Tuning a nanobody against chlorite dismutase

A cysteine sits directly after an arginine on a strand of chlorite dismutase from Glycomyces, in a patch that also includes helices and loops bearing several acidic side chains. Here we follow a nanobody designed against this protein, one substitution at a time. Every structure and outcome below comes from computational prediction, not measurement.

Target sequence: MSATYLLTTELPVQADRADEAVDAWSELLAAAADKDRALYRCLEANTLLELRALTGLDEIAAADADFEPQWNTVGPYAAGDFRRQALRFVEAPKEPGTALPVTPYVQLRYVEVKPQAYEAYRAWREATVFDVVRDAEEVESFSTYHTVVSTQPGVLFLSGFSCAPEQYQRPFSSDRFTEMVQQAGDRYFAGGPGGLQTRCYERVDA

Starting nanobody: QVQLQESGGGLVQPGGSLRLSCAASGTTISDNFMGWYRQAPGKERELVASILGNGRTYYAESVEGRFTISRDNVKNTLYLQMNSLKPEDTAMYYCRDNPYDSWGQGTQVTVSS

Predicted complex (target, then binder):
């Protein structure tokens, strides 16, 4: 069952220091007592991502204790600043069976939908995008979230997969899906058809 | 806005070679998950080759050993070197930038005697 809340932490890292950043972050995670945290390397940028499952927003107070150690220990390898969001679970066309995906890869896709269009967008995506998701064997889990606290686009899709990243793109590269993205952009996205951002990540071993 | 412009297509005889280019603007492609796709008339668009941010590559079975994907980070350009071309390689070829789900307009490759 998907996490009720998701805390994401992203850090751009220096291109030649990514392994050191991963090692440092992994050591912090190994030392922590809490569960339901996972570290990832981005496949499209020199960025690290931590996903942390929360059962309630009050758990952010406990997570705050981790921020200074991250700053001091991983920060030396950074190329930018830590970026964090807190998001609430909305729905899952494919439930992961765990709070976070356990697959070797995840994909995060962000879109911005204006508040007045969101209900119509949800109905539209249920009948279109989610049908593609349900039919695609490549997609092992697919959960949707909406921001509670963030300066990033408010809609997040979190999917898990085990096939090679290039194979994962197959169900989303068809003419049909391309038309769906165009339609969503024309009707619902604040940035139009180009108002989305997608990133793939590889899980750092646990 | 990300913009992708393909070039380098044309008419070639079987066994010939072409190099396709995809010039990108509005983004730096050096770390991007990028791909070349193709579409023959009446068929679905299919992945031909891709390159990940870390430089790992993938090739469709039908082109492996004949095609090579690469990029030039200085020119911000993605390439597809196509050797030993066959009539079944005839298609419109598209460049894709996965992070922004952006596509170029395509360049036609025609392989016939």
């Amino acid at each position: 069952m998907s996490a009720t809340y998701l805390l994401t932490t992203e850090l751009p890292v220096q291109a030649d220091r990514a392994d050191e950043a991963v090692d440092a972050w992994s050591e912090l995670l190994a030392a922590a007592a809490d569960k339901d945290r996972a570290l990832y390397r981005c496949l499209e940028a020199n960025t690290l991502l931590e996903l942390r499952a929360l059962t309630g927003l009050d758990e952010i107070a406990a997570a705050d204790a981790d921020f200074e150690p991250q700053w001091n220990t991983v920060g030396p390898y950074a190329a930018g600043d830590f970026r964090r969001q807190a998001l609430r679970f909305v729905e899952a066309p494919k439930e992961p069976g765990t709070a976070l995906p356990v697959t070797p890869y995840v994909q995060l896709r962000y879109v911005e939908v204006k508040p007045q269009a969101y209900e119509a967008y949800r109905a539209w995506r249920e009948a279109t995008v989610f049908d593609v998701v349900r039919d695609a064997e490549e997609v092992e889990s697919f959960s949707t979230y909406h921001t509670v606290v963030s300066t990033q686009p408010g809609v997040l899709f979190l999917s898990g997969f085990s096939c090679a990243p290039e194979q994962y793109q197959r169900p989303f590269s068809s003419d049909r899906f391309t038309e769906m993205v165009q339609q969503a952009g024309d009707r619902y996205f604040a940035g139009g058809p180009g108002g989305l951002q997608t990133r793939c990540y590889e899980r750092v071993d646990a | 806005q990300v913009q992708l412009q393909e070039s380098g297509g044309g008419l070639v005889q079987p066994g010939g070679s072409l190099r396709l280019s995809c010039a990108a603007s509005g983004t730096t492609i050096s770390d991007n998950f990028m791909g070349w796709y193709r579409q023959a008339p009446g068929k679905e668009r299919e992945l031909v080759a891709s390159i990940l941010g870390n430089g790992r590559t993938y090739y469709a079975e039908s082109v492996e050993g004949r095609f090579t994907i690469s990029r030039d980070n200085v020119k911000n350009t993605l390439y597809l070197q196509m050797n030993s071309l066959k009539p079944e390689d005839t298609a419109m070829y598209y460049c894709r930038d996965n992070p922004y789900d952006s596509w170029g307009q395509g360049t036609q490759v025609t392989v016939s005697s």

Residues are numbered sequentially along each chain, not by an antibody scheme, and CDR1, CDR2 and CDR3 are the nanobody's variable loops. Each variant is made from, and compared with, the best design so far, which we call the working design.

1. G53->M, in CDR2, is predicted to be damaging. It puts a long, flexible side chain where there was none. Neither the starting nanobody nor this variant can be placed reliably on the target, so contacts cannot explain the difference. The starting sequence remains the working design.

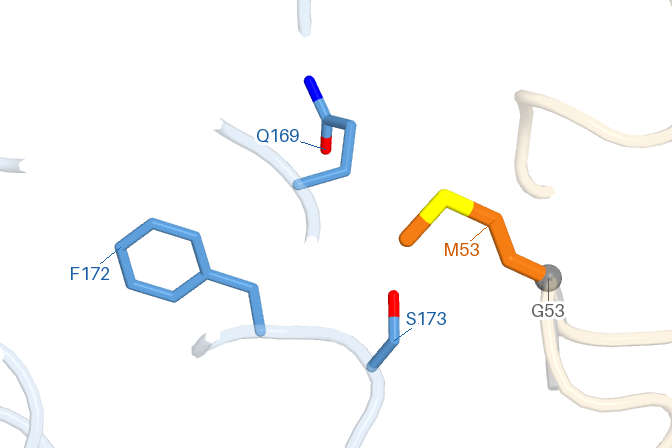
G53->M with the old binder laid onto the new pose, showing the old residue in gray, the new one in orange and target residues Q169, F172 and S173 in blue. In every panel, a dashed line is a polar contact in that particular model; some don't hold up in repeat predictions, and the text doesn't count them.

2. P99->R, in CDR3, is predicted to be advantageous and enters the working design. The previously uncertain placement becomes defined, with a hydrogen bond between the backbones of R99 and the target's strand residue T198. Proline restricts the chain and lacks an amide hydrogen, so removing it may let CDR3 pair with this strand. The new charge is a less obvious benefit, since it lies near the target's positive R199.

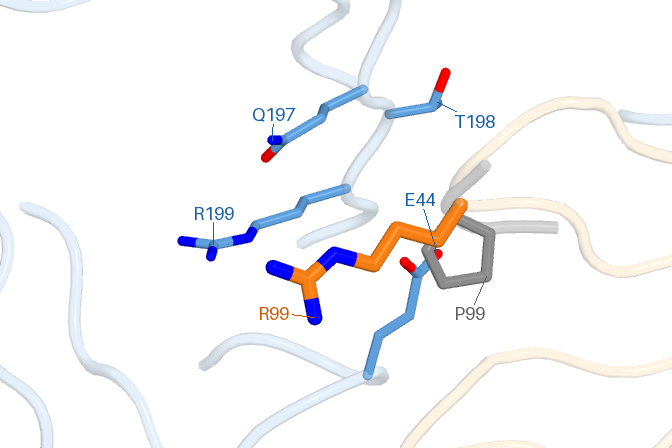
P99->R beside target residues E44, Q197, T198 and R199.

3. R96->Y, also in CDR3, is predicted to be damaging. R96 lies near the target's R109, so removing a positive charge might seem helpful, yet the tyrosine variant has no dependable placement. Arginine's reach or hydrogen bonding may outweigh the repulsion, and R96 stays.

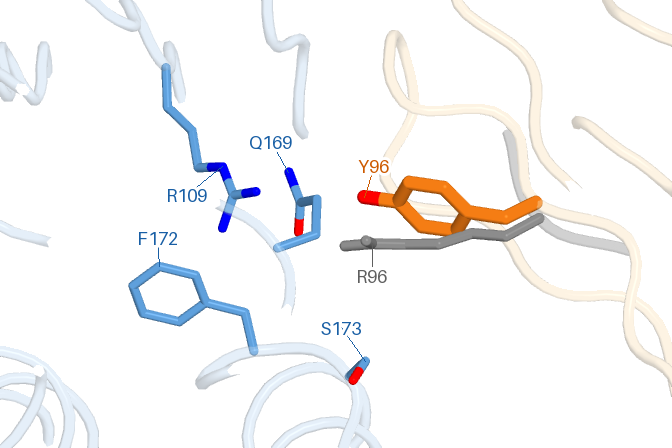
R96->Y with target residues R109, Q169, F172 and S173.

4. In CDR1, N32->K is predicted to be severely damaging. N32 only grazes the target's E44. Lysine could in principle pair with that glutamate, but the modelled complex becomes uncertain instead. So light a contact explains little; perhaps the compact asparagine helps shape its loop.

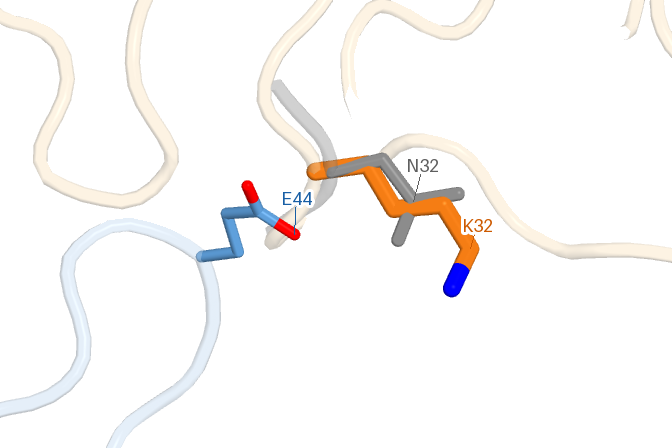
N32->K near the target's E44, with the variant laid onto the earlier design's pose.

5. The prediction for G53->H is damaging. In the working design, G53 makes a backbone-to-backbone hydrogen bond with L43 in a target loop, whereas histidine leaves the nanobody without a clear position. Glycine probably permits a close approach or a backbone bend that larger residues hinder.

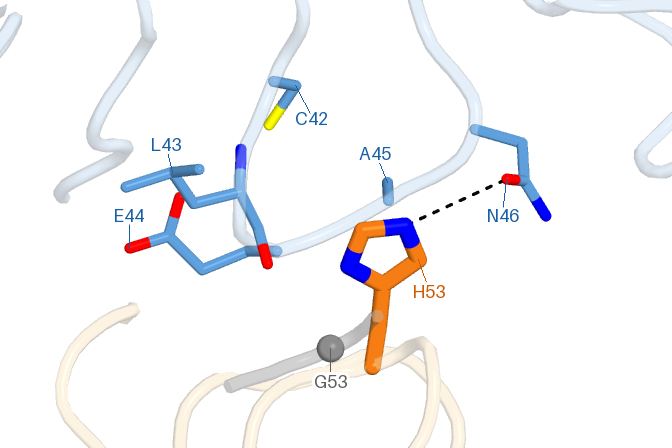
G53->H alongside the target's C42, L43, E44, A45 and N46.

6. S50->P, at the start of CDR2, is predicted to be strongly damaging. Serine makes only marginal contact with E166 on a target helix, and with proline no convincing complex emerges. Distortion of the nanobody's own backbone seems a likelier cause than the loss of that contact.

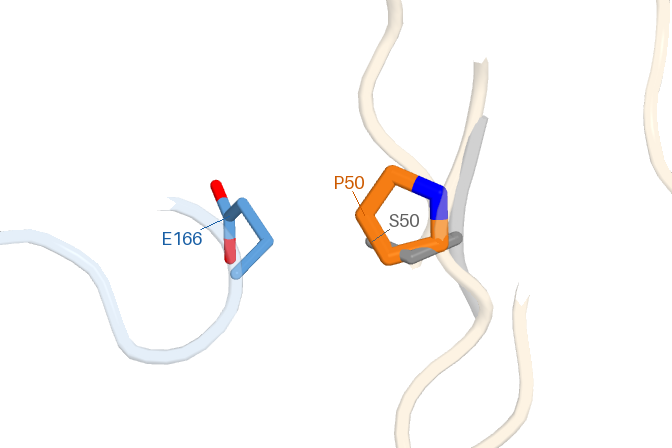
S50->P and the target's E166, with the variant superimposed on the earlier design's pose.

7. Further along CDR2, Y58->R is predicted to be damaging. The tyrosine rests against the target's E166. Although arginine offers a complementary charge, the variant cannot be positioned with confidence, which suggests that the ring's flat packing surface matters more here than a possible salt bridge.

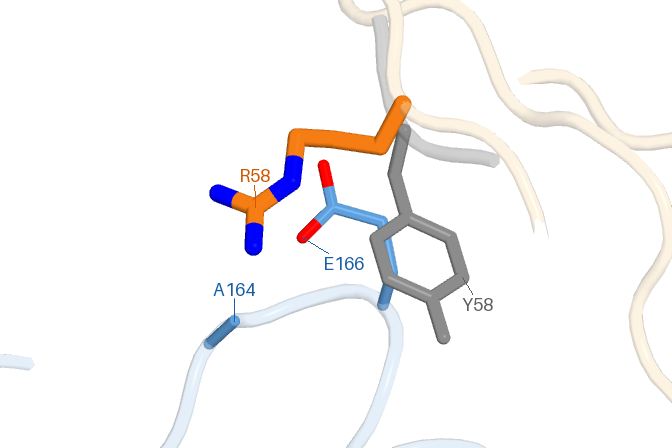
Y58->R next to target residues A164 and E166.

8. Y100->M, in CDR3, is predicted to be highly damaging. Y100 lies against Q197 on the target strand, and with methionine the binding arrangement becomes unclear. A flexible chain may be a poor replacement for a rigid ring that can lie across a glutamine. The working design still carries only P99->R.

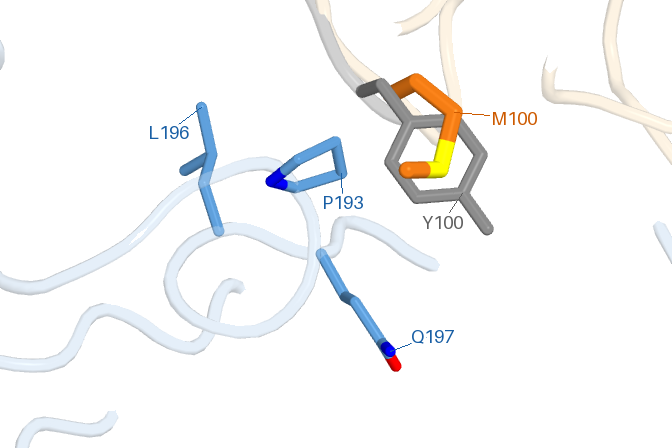
Y100->M with the target's P193, L196 and Q197.

9. F33->W, in CDR1, is predicted to be advantageous and is carried forward. Both rings nestle against the target's E44, P165, E166, Q169 and C200, the strand cysteine, so the larger tryptophan plausibly fills the same space better. Nearby hydrogen bonds shift too. The nanobody's G53 switches backbone partners from target L43 to E44, its N54 bonds to the backbone of L43, and its D31 backbone bonds to target R199. Meanwhile, nanobody N98 loses its bond to E44.

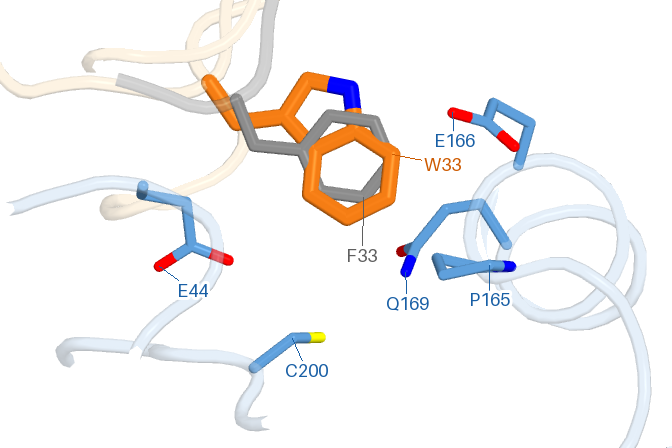
F33->W among target residues E44, P165, E166, Q169 and C200.

10. Next door, N32->R is predicted to be severely damaging. N32 now brushes the target's R199, and the arginine variant has no reliable placement. Taken with the lysine result, this suggests that a long, positive side chain fits poorly here, through crowding, repulsion from R199 or both.

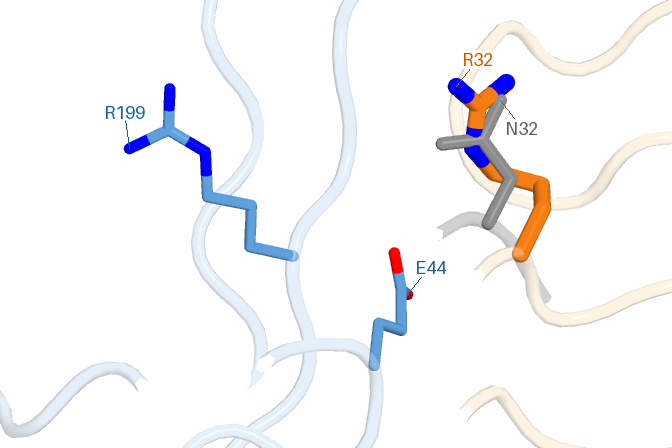
N32->R shown with the target's E44 and R199.

11. For D31->H, also in CDR1, the predicted effect is strongly damaging. The backbone hydrogen bond to the target's R199 disappears, and histidine only skims target residues E44 and A45. Since any residue has a backbone to offer, the underlying cause may be a shifted loop or the loss of negative charge near R199.

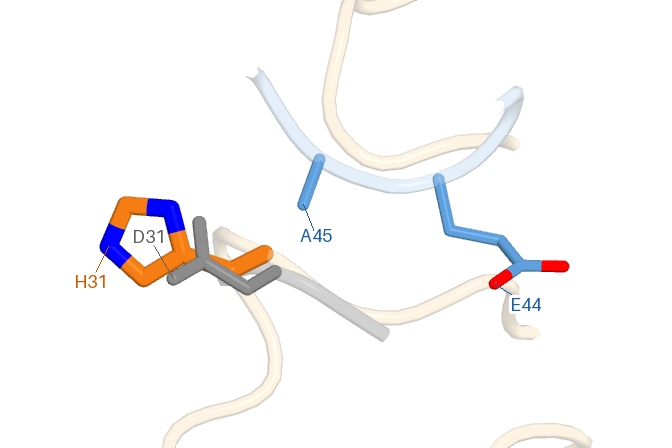
D31->H beside target residues E44 and A45.

12. N98->P, in CDR3, is predicted to be highly damaging. N98 makes only light contact with the target's Q169 and T198, yet proline leaves the whole complex in doubt. Its constrained ring may bend the chain just where the neighboring R99 pairs with the target strand.

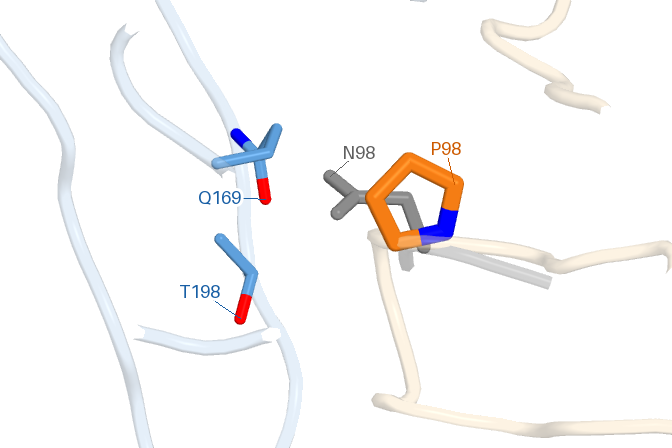
N98->P near the target's Q169 and T198.

13. Back in CDR2, G53->E is predicted to be severely damaging. The glycine backbone is now hydrogen bonded to that of the target's E44, and the glutamate variant finds no well-defined position. Charge repulsion could contribute, but methionine and histidine also fare poorly, pointing to bulk or backbone geometry.

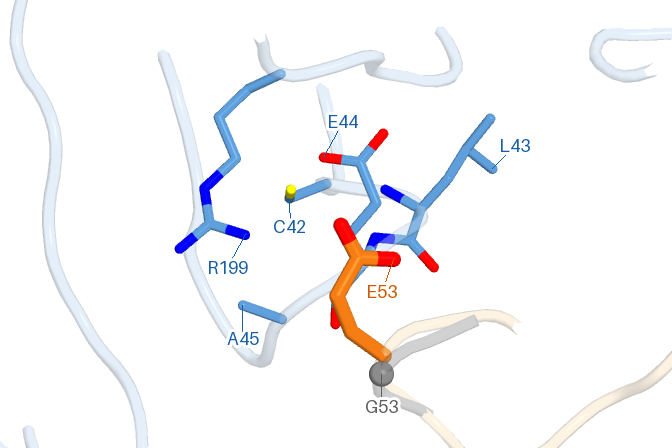
G53->E with target residues C42, L43, E44, A45 and R199, the variant laid onto the earlier design's pose.

14. G53->L is predicted to be strongly damaging. Again, a complex with a backbone bond to the target's E44 gives way to an uncertain one. Leucine is uncharged, which strengthens the inference that this position needs glycine's small size or flexibility.

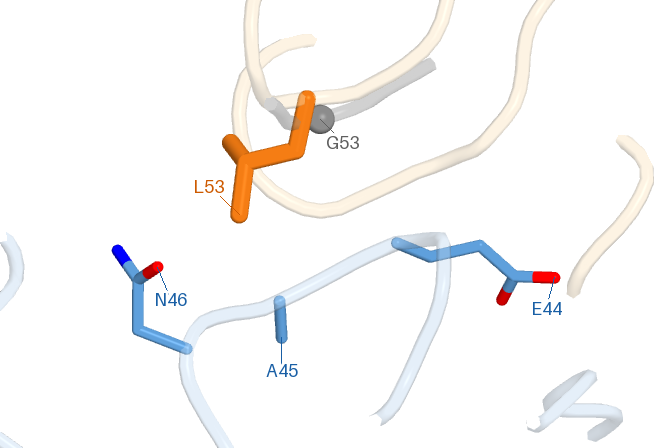
G53->L alongside the target's E44, A45 and N46.

15. In CDR3, Y100->K is predicted to be highly damaging. The ring that sits against the target's Q197 is gone, and no trustworthy arrangement remains. Lysine and methionine differ in charge but are both flexible chains, so the missing tyrosine ring is the likely common cause.

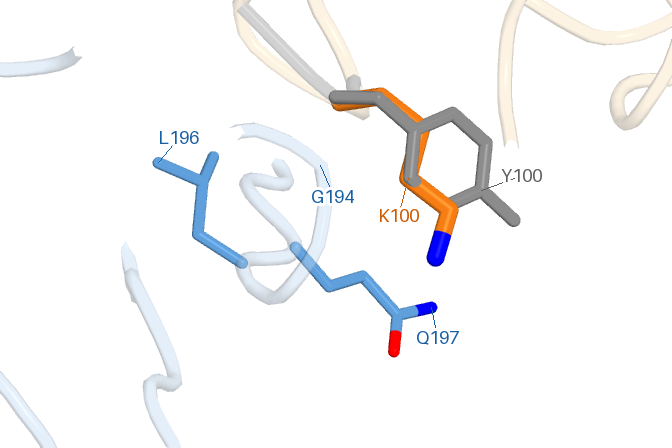
Y100->K with target residues G194, L196 and Q197.

16. D31->N is predicted to be severely damaging. Like histidine, asparagine trades the backbone bond to target R199 for glancing contact with E44 and A45. The nanobody also loses the hydrogen bond from its N54 to target L43 and the salt bridge from its R56 to target E166. Asparagine is nearly the same size as aspartate, so the negative charge appears to matter.

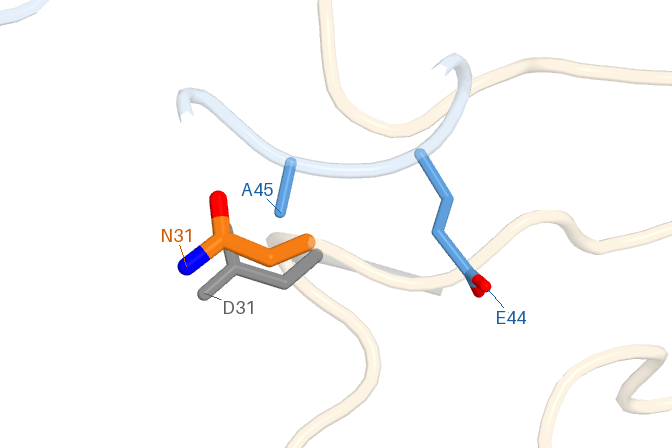
D31->N next to the target's E44 and A45.

17. At the same position, D31->W is predicted to be strongly damaging. Where the aspartate design reaches the target's R199 through its backbone, the tryptophan variant cannot be placed with any certainty. All three replacements remove the negative charge, and this one may add crowding. D31 stays.

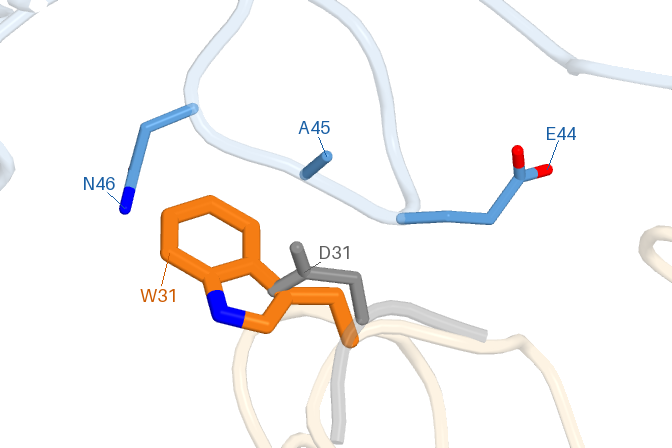
D31->W near target residues E44, A45 and N46, with the variant superimposed on the earlier design's pose.

18. N98->I, in CDR3, is predicted to be advantageous and joins the working design. Isoleucine contacts the target's Q169 and T198 as lightly as asparagine does, so direct contacts do not explain the gain. Unlike proline, it favors an extended backbone, which may support strand pairing. Elsewhere, nanobody R96 is no longer close to target R109, possibly easing repulsion. The backbone bond from nanobody D31 to target R199 is also lost, suggesting that this bond is not what makes aspartate valuable.

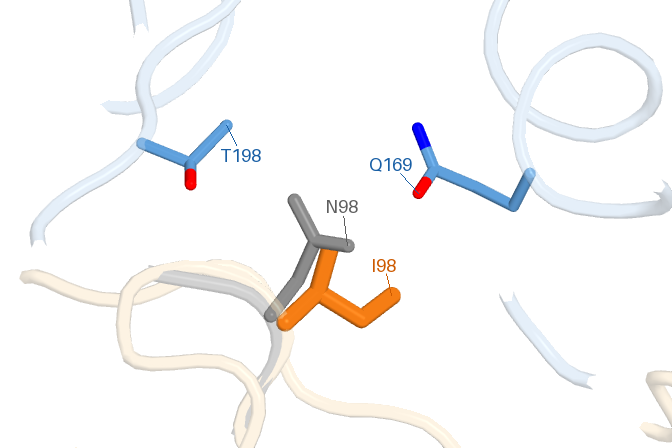
N98->I with target residues Q169 and T198.

The best design overall is P99->R + F33->W + N98->I. Together these substitutions are predicted to be strongly advantageous over the start, although confidence in the modelled interface is only moderate.

Final nanobody: QVQLQESGGGLVQPGGSLRLSCAASGTTISDNWMGWYRQAPGKERELVASILGNGRTYYAESVEGRFTISRDNVKNTLYLQMNSLKPEDTAMYYCRDIRYDSWGQGTQVTVSS

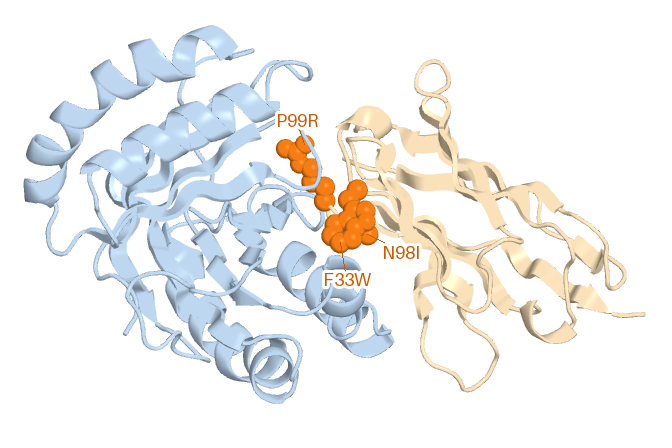
The whole final complex, with the target in pale blue, the nanobody in pale orange and the side chains that differ from the start as orange spheres.

So what does this target want from a binder? The predictions favor a large aromatic residue at nanobody position 33, tryptophan over phenylalanine, where the target's E44 loop, the helix bearing P165, E166 and Q169, and the strand residue C200 meet. They also favor tyrosines at position 58, against target E166, and position 100, against target Q197.

Backbone contacts appear to matter as well. Glycine is preferred at nanobody position 53, which joins N54 in bonding to the target's L43 and E44 loop. In CDR3, isoleucine at 98 and arginine at 99 are favored beside target T198, though only proline was compared with that arginine. The predictions also support keeping a negative aspartate at 31, a compact asparagine at 32 and arginine at 96, which ends up hydrogen bonded to the backbone of target F172.

Other contacts in the final model remain untested by substitution. Nanobody D101 forms a salt bridge with target R109. From the framework, Q39 and R45 engage target D175, Y37 and W103 rest against target S173, and W103 hydrogen bonds to target T178.

The predictions argue against proline at nanobody positions 50, 98 and 99, added bulk at 53, long positive side chains at 32 and flexible replacements for the tyrosines at 58 and 100. Although the site has several acidic residues, placing a positive charge beside one does not help at 32 or 58, where shape seems to count for more.